User: The target is a DUF2750 domain-containing protein.

Target sequence: MTQSNTPNVPNDPSERFNLFFKAAATDKKIWLLIDEHGSVMLNTEDEECVPVWPSEEHALMWATGEWEGFTAEPISLAKWKSRWTHGLEDDELSLVVFPDQEGEGIVLYPDEFEMELTKREAKVKK

Starting nanobody, numbered sequentially: QVQLQESGGGLVQAGGSLRLSCAASGTTLSTNTNGWYRQAPGKEREFVATITKKGHTDYADSVKGRFTISRDNAKNTVYLQMNSLKPEDTAVYYCAVTPSFLEFNFYWGQGTQVTVSS

Here is the predicted structure of the unmutated complex.
């Protein structure tokens, strides 16, 4: 049963992972949440993670409570590979892919993220 | 107190070259992300080039292949070599420094004017 005009947000982090990369490779965009001071960062015991979403709608749905007022910012795949992978690596930051409202999701290092993105792009291109 | 001093701007004919310098005090450039931005009259400040803590570089599409950012850590100075200049490169060029890739709290220089005549 589908809900009208409600984007799909699976409970399973592996399903969110696959939805994210399929959307990113198809639409050639990665969505972040930002404000005037920077992007959203989520902290775990040992890792600082930047959350990413497959669409503007998914990012804005997540931006509630203390994150109210953040805006969704698209980053092209080309700019991601040329600037974001290196910037995140140099700052020792990880990515959390399409997190749930509690901030849970599959975490990747920036080079692992770019590798998966490239793999998914190749599937779309064929 | 962080201070950034740009120099090397001026008037140049189209097709010419300029080298901008940004000397820093109060911070060490190699422990920060450094960048060059520019602002033409009546326009918003736009990204030109960046160099990360570990030396990875990136450029705006409009300057790729013509401009080169570099850093001399011993002199605590970042450079922008601008070749094949065009009238649309006319702007005030600003040096920028930020301690984190994802933070937008930049330290800015005062800017240096670059004017490219046809």

Model: All structures and outcomes here are computed by a model, and none is measured.

User: What does L102→V do in the binder's CDR3?

Model: The starting design has no reliable pose, so L102 has no contacts to report. The modelled interaction gets stronger, and this becomes the running best. V102 pairs its backbone with target S39 and rests against M41 and L93. Valine favors extended backbones, which may help that pairing.

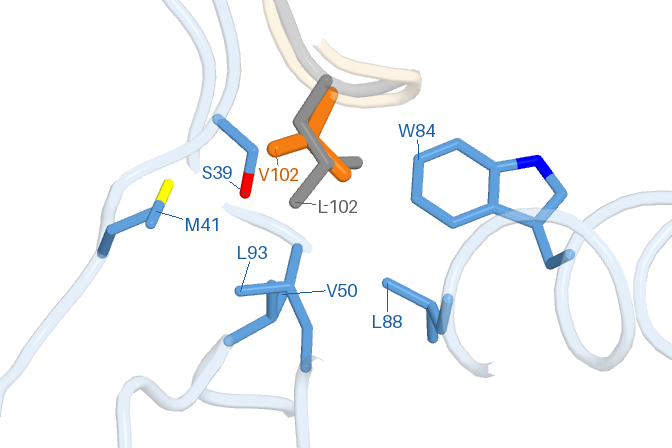
L102→V near target S39, M41 and L93, with the old side chain gray, the new one orange and the target blue. Each close-up shows one of several predicted models, with close polar atoms joined by dashes; the text goes by what most predictions agree on, which may be fewer bonds.

User: What about F104→G in the same loop?

Model: F104 lies against target I34, E36, H37 and G38, with a backbone hydrogen bond to H37. With glycine, the modelled interaction gets much weaker and no dependable pose remains. Losing the ring and loosening the backbone could both contribute.

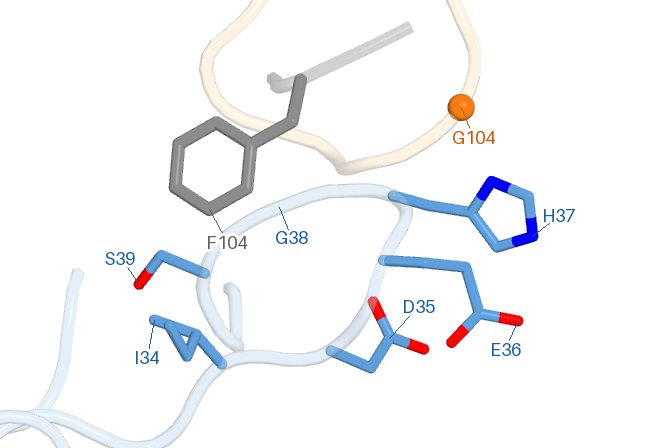
F104→G, overlaid on the earlier pose, near target I34 and H37.

User: And F101→N, also in CDR3?

Model: F101 contacts target R83, W84 and G87, and its backbone bonds to D91. The edit strengthens the modelled interaction and is kept. N101 retains that bond and adds hydrogen bonds to D91 and the G87 backbone. Binder K53 and K54 gain bonds to target D90 and E89, while binder N105 loses one to target H37. The new polar contacts may outweigh the lost packing in this setting.

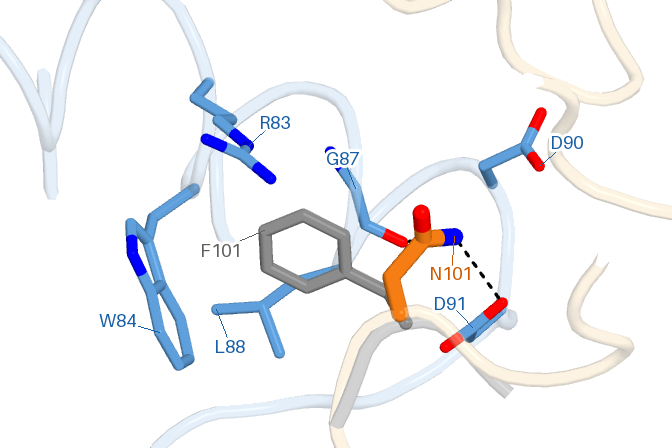
F101→N near target R83, W84, G87 and D91.

User: How does E103→S fare?

Model: This CDR3 glutamate leans on target M41. The modelled interaction grows stronger, giving a new running best. S103 only grazes target H37 and G38, but binder N105 regains its bond to H37 and binder D58 meets target R83, although K54's bond to E89 goes. A small, neutral residue may let the loop settle against this acidic target.

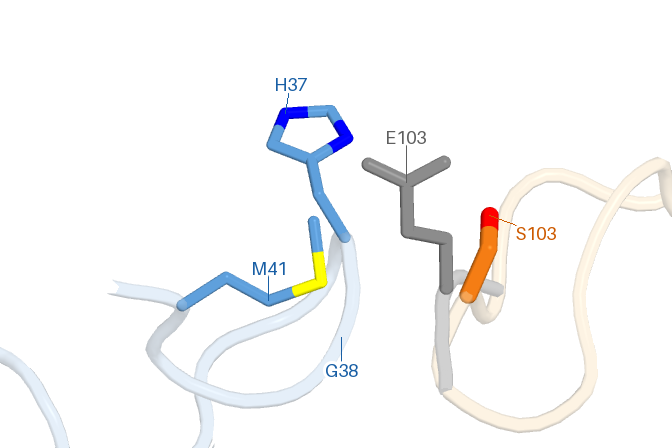
E103→S near target H37, G38 and M41.

User: What happens with F104→L?

Model: The ring still covers target I34 and E36 through G38. Leucine makes the modelled interaction far weaker, leaving the pose uncertain. Hydrophobicity alone seems insufficient, perhaps because a branched chain cannot replace a flat face.

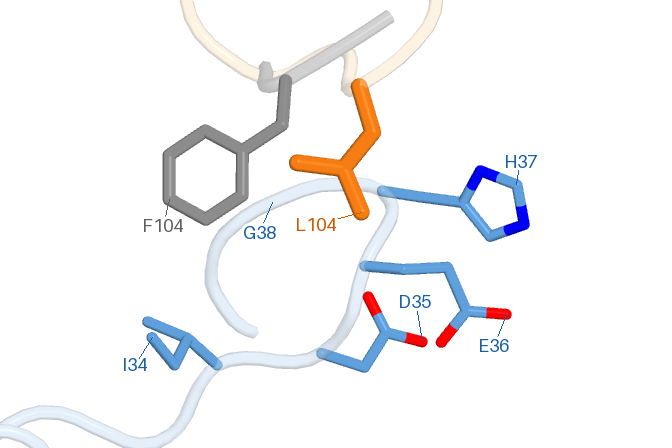
F104→L, overlaid on the earlier pose, near target I34 and H37.

User: And D58→T in CDR2?

Model: D58 sits against target R83. The result is a much weaker modelled interaction, with no trustworthy pose. Threonine removes a negative charge beside the arginine and adds a branch, and either could matter.

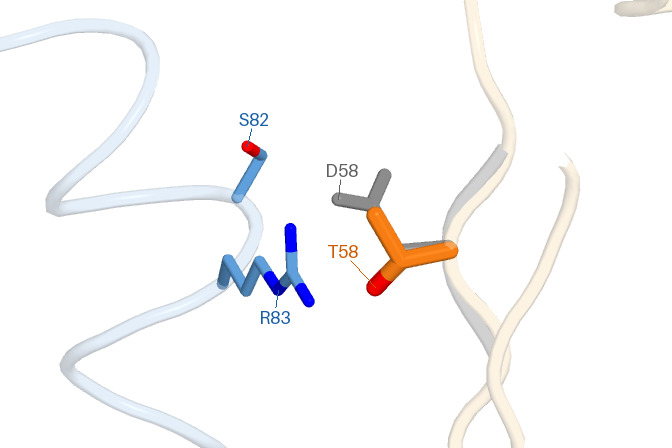
D58→T, overlaid on the earlier pose, near target S82 and R83.

User: What does T50→D do?

Model: T50, in CDR2, just brushes target R83. The modelled interaction weakens sharply, and the binder has no clear placement. So light a contact does not explain this, though a charge may be hard to accommodate here.

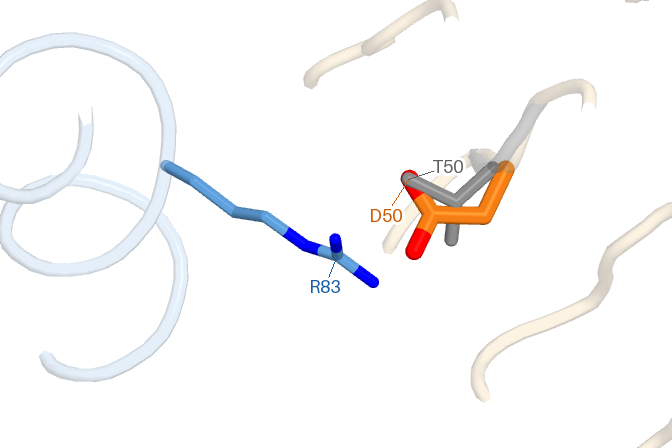
T50→D, overlaid on the earlier pose, near target R83.

User: How about F104→T?

Model: F104 supplies packing around target I34 and the backbone bond to H37. With threonine the modelled interaction is far weaker and the pose unreliable. A short, polar side chain probably covers too little of that surface.

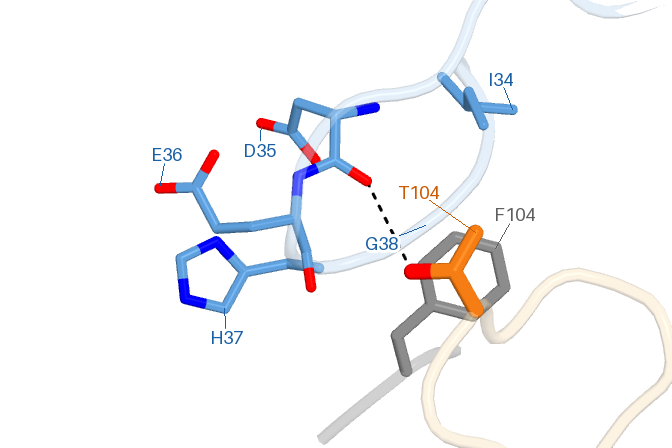
F104→T near target I34, E36, H37 and G38.

User: What comes of K53→N in CDR2?

Model: K53 touches target D90, bonds to it through the backbone, and forms a salt bridge with D91. The edit greatly weakens the modelled interaction, and no convincing pose emerges. Asparagine lacks lysine's reach and positive charge, both of which likely suit these aspartates.

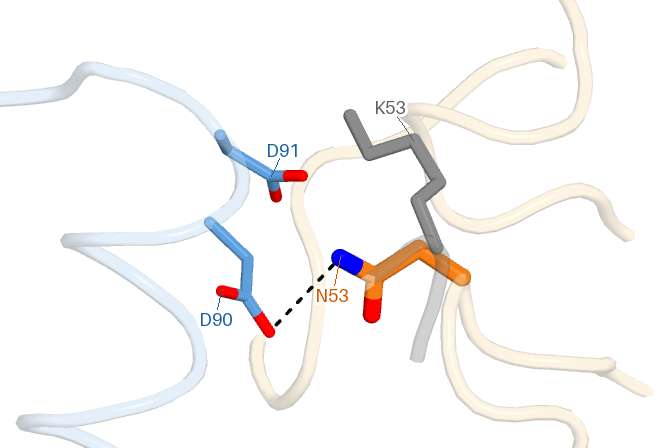
K53→N near target D90 and D91.

User: And D58→E?

Model: D58 still rests on target R83. The modelled interaction becomes much weaker, without a settled pose. Since glutamate keeps the charge, side-chain length appears to matter too.

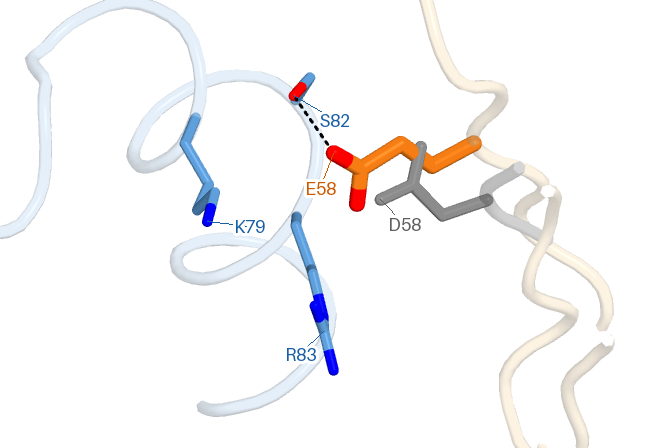
D58→E near target K79, S82 and R83.

User: What about T52→L in CDR2?

Model: T52 touches target D90 and hydrogen-bonds to it. Leucine gives a stronger modelled interaction and joins the running best. L52 packs against both H86 and D90 on the target helix. That broader contact may repay the loss of the hydrogen bonds to D90 from binder T52 and N101.

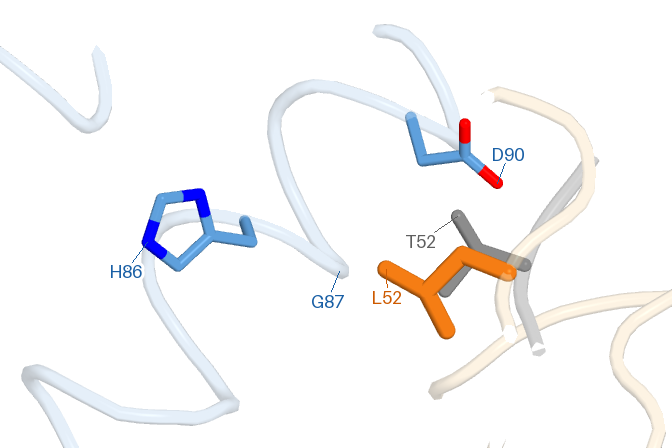
T52→L near target H86, G87 and D90.

User: How does K53→Y fare?

Model: K53 lies against target D90, with its backbone bonded to it. The modelled interaction gets far weaker, and the pose is no longer dependable. Tyrosine is large but, like asparagine, neutral, which suggests this acidic patch favors a flexible, positive side chain.

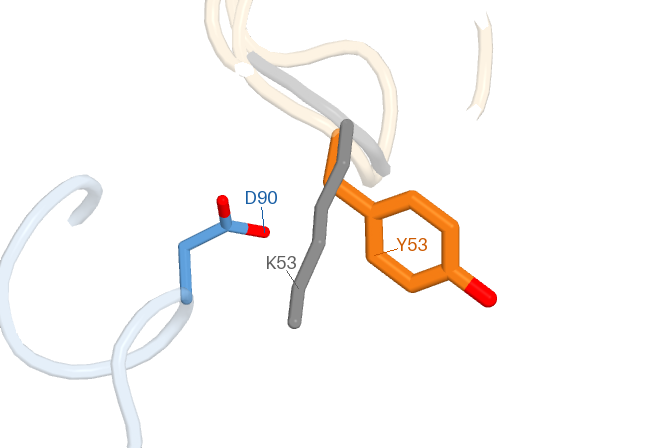
K53→Y, overlaid on the earlier pose, near target D90.

User: And F104→W?

Model: F104 still spans target I34 and the loop around H37. Tryptophan leaves a much weaker modelled interaction and no reliable pose. With smaller residues also faring poorly, the site seems to fit phenylalanine's size and shape closely.

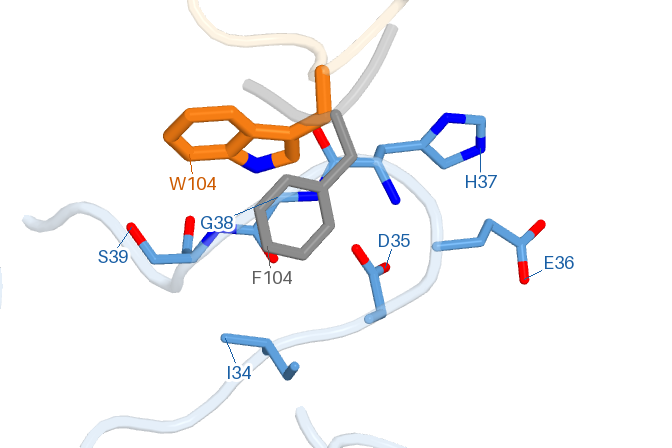
F104→W, overlaid on the earlier pose, near target I34 and H37.

User: What does D58→N do?

Model: D58 now hydrogen-bonds to target S82 and contacts both S82 and R83. The modelled interaction gets weaker, so aspartate stays. N58 bonds to the S82 backbone but loses the packing. Binder H56 loses its own bond to S82, although binder N101 and S103 gain bonds to target D90 and H37. The setback is milder than with threonine or glutamate, suggesting that shape matters most and charge adds to it.

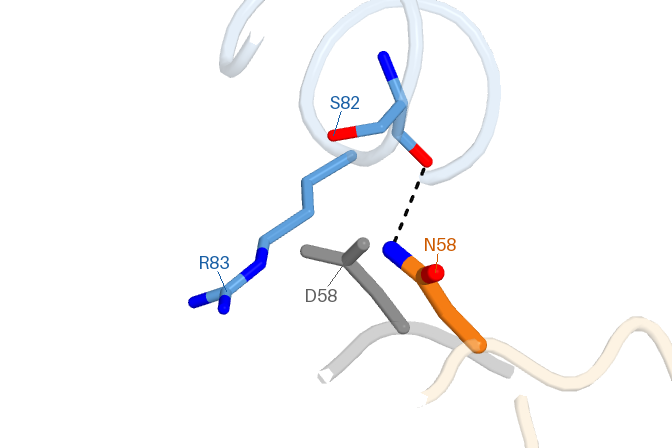
D58→N near target S82 and R83.

User: What happens with N101→F?

Model: N101 touches and hydrogen-bonds to target G87 and D91. Restoring phenylalanine makes the modelled interaction stronger, and it is carried forward. The ring returns to target R83, W84 and G87, and the backbone bond to D91 remains. Binder D58 gains a salt bridge with R83, while binder V102 gains a backbone bond to D91 and leaves M41. The opposite edit helped earlier, so the preference probably depends on the intervening E103→S and T52→L, though no step separates their roles.

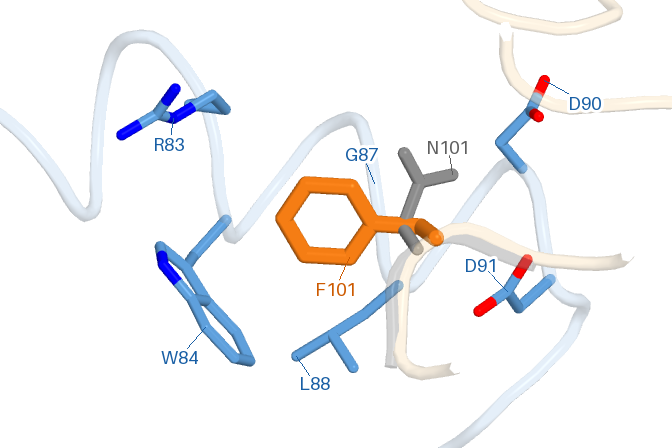
N101→F near target R83, W84, G87 and D91.

User: And S103→L?

Model: S103 only skims target H37 and G38. A weaker modelled interaction follows, and serine stays. L103 makes no closer contact. Binder S100 gains a bond to target D91, but binder K54 and N105 lose packing on target D90 and H37. As with glutamate, a larger side chain may shift its neighbors for little return.

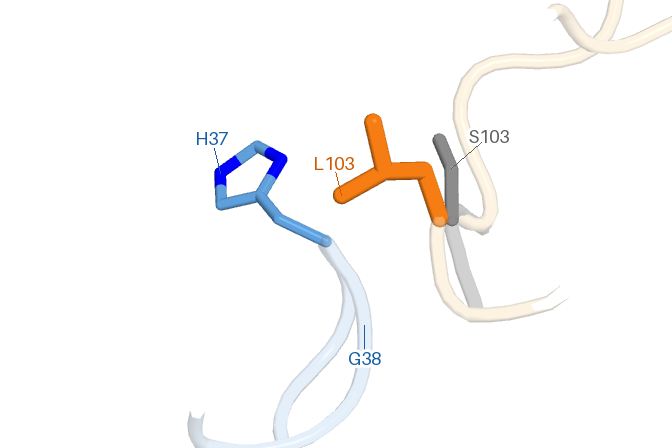
S103→L near target H37 and G38.

User: What about L52→H?

Model: L52 rests on target H86 and D90. The modelled interaction becomes far weaker, so leucine stays. H52 keeps only the D90 contact, and binder K53 loses its packing and hydrogen bonds to D90, although binder V102 gains contact with target M41 and W84. The rigid, polar ring may fit the helix poorly and displace the adjacent lysine.

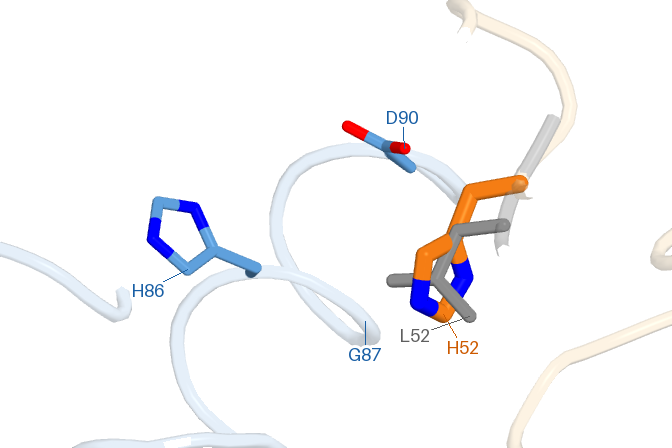
L52→H near target H86, G87 and D90.

User: Which design is best overall, and what does this target want?

Model: The best carries T52→L + L102→V + E103→S. Its modelled interaction is far stronger than the starting design's, and its interface is predicted with confidence.

Final sequence: QVQLQESGGGLVQAGGSLRLSCAASGTTLSTNTNGWYRQAPGKEREFVATILKKGHTDYADSVKGRFTISRDNAKNTVYLQMNSLKPEDTAVYYCAVTPSFVSFNFYWGQGTQVTVSS

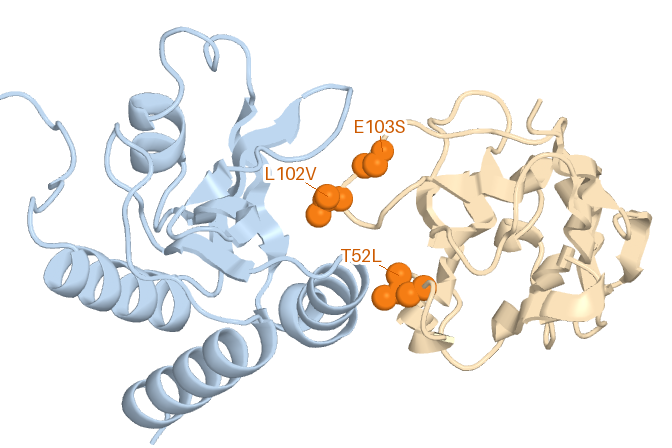
The whole final complex, with the target pale blue, the binder pale orange and the changed side chains as orange spheres.

The predictions favor a binder that holds two neighboring surfaces. Along the target helix from S82 to D91, they favor a short, acidic D58 beside S82 and R83, an aliphatic L52 against H86 and D90, and a long, positive K53 at D90 and D91. Binder F101 lies across target R83, W84 and G87, though its advantage over asparagine depends on context. Binder F47, K54 and H56 also contact this helix, but no step varies them.

Around the target loop from E36 to S39, the predictions favor phenylalanine at binder position 104, with backbone pairing from F104 to H37 and from V102 to S39. A compact, hydrophobic V102 suits target L93, and a small S103 appears to let binder N105 meet target H37.

They disfavor smaller or larger replacements for F104, neutral residues at 53, changes to the length or charge of D58, aspartate at 50, histidine at 52 and bulk at 103.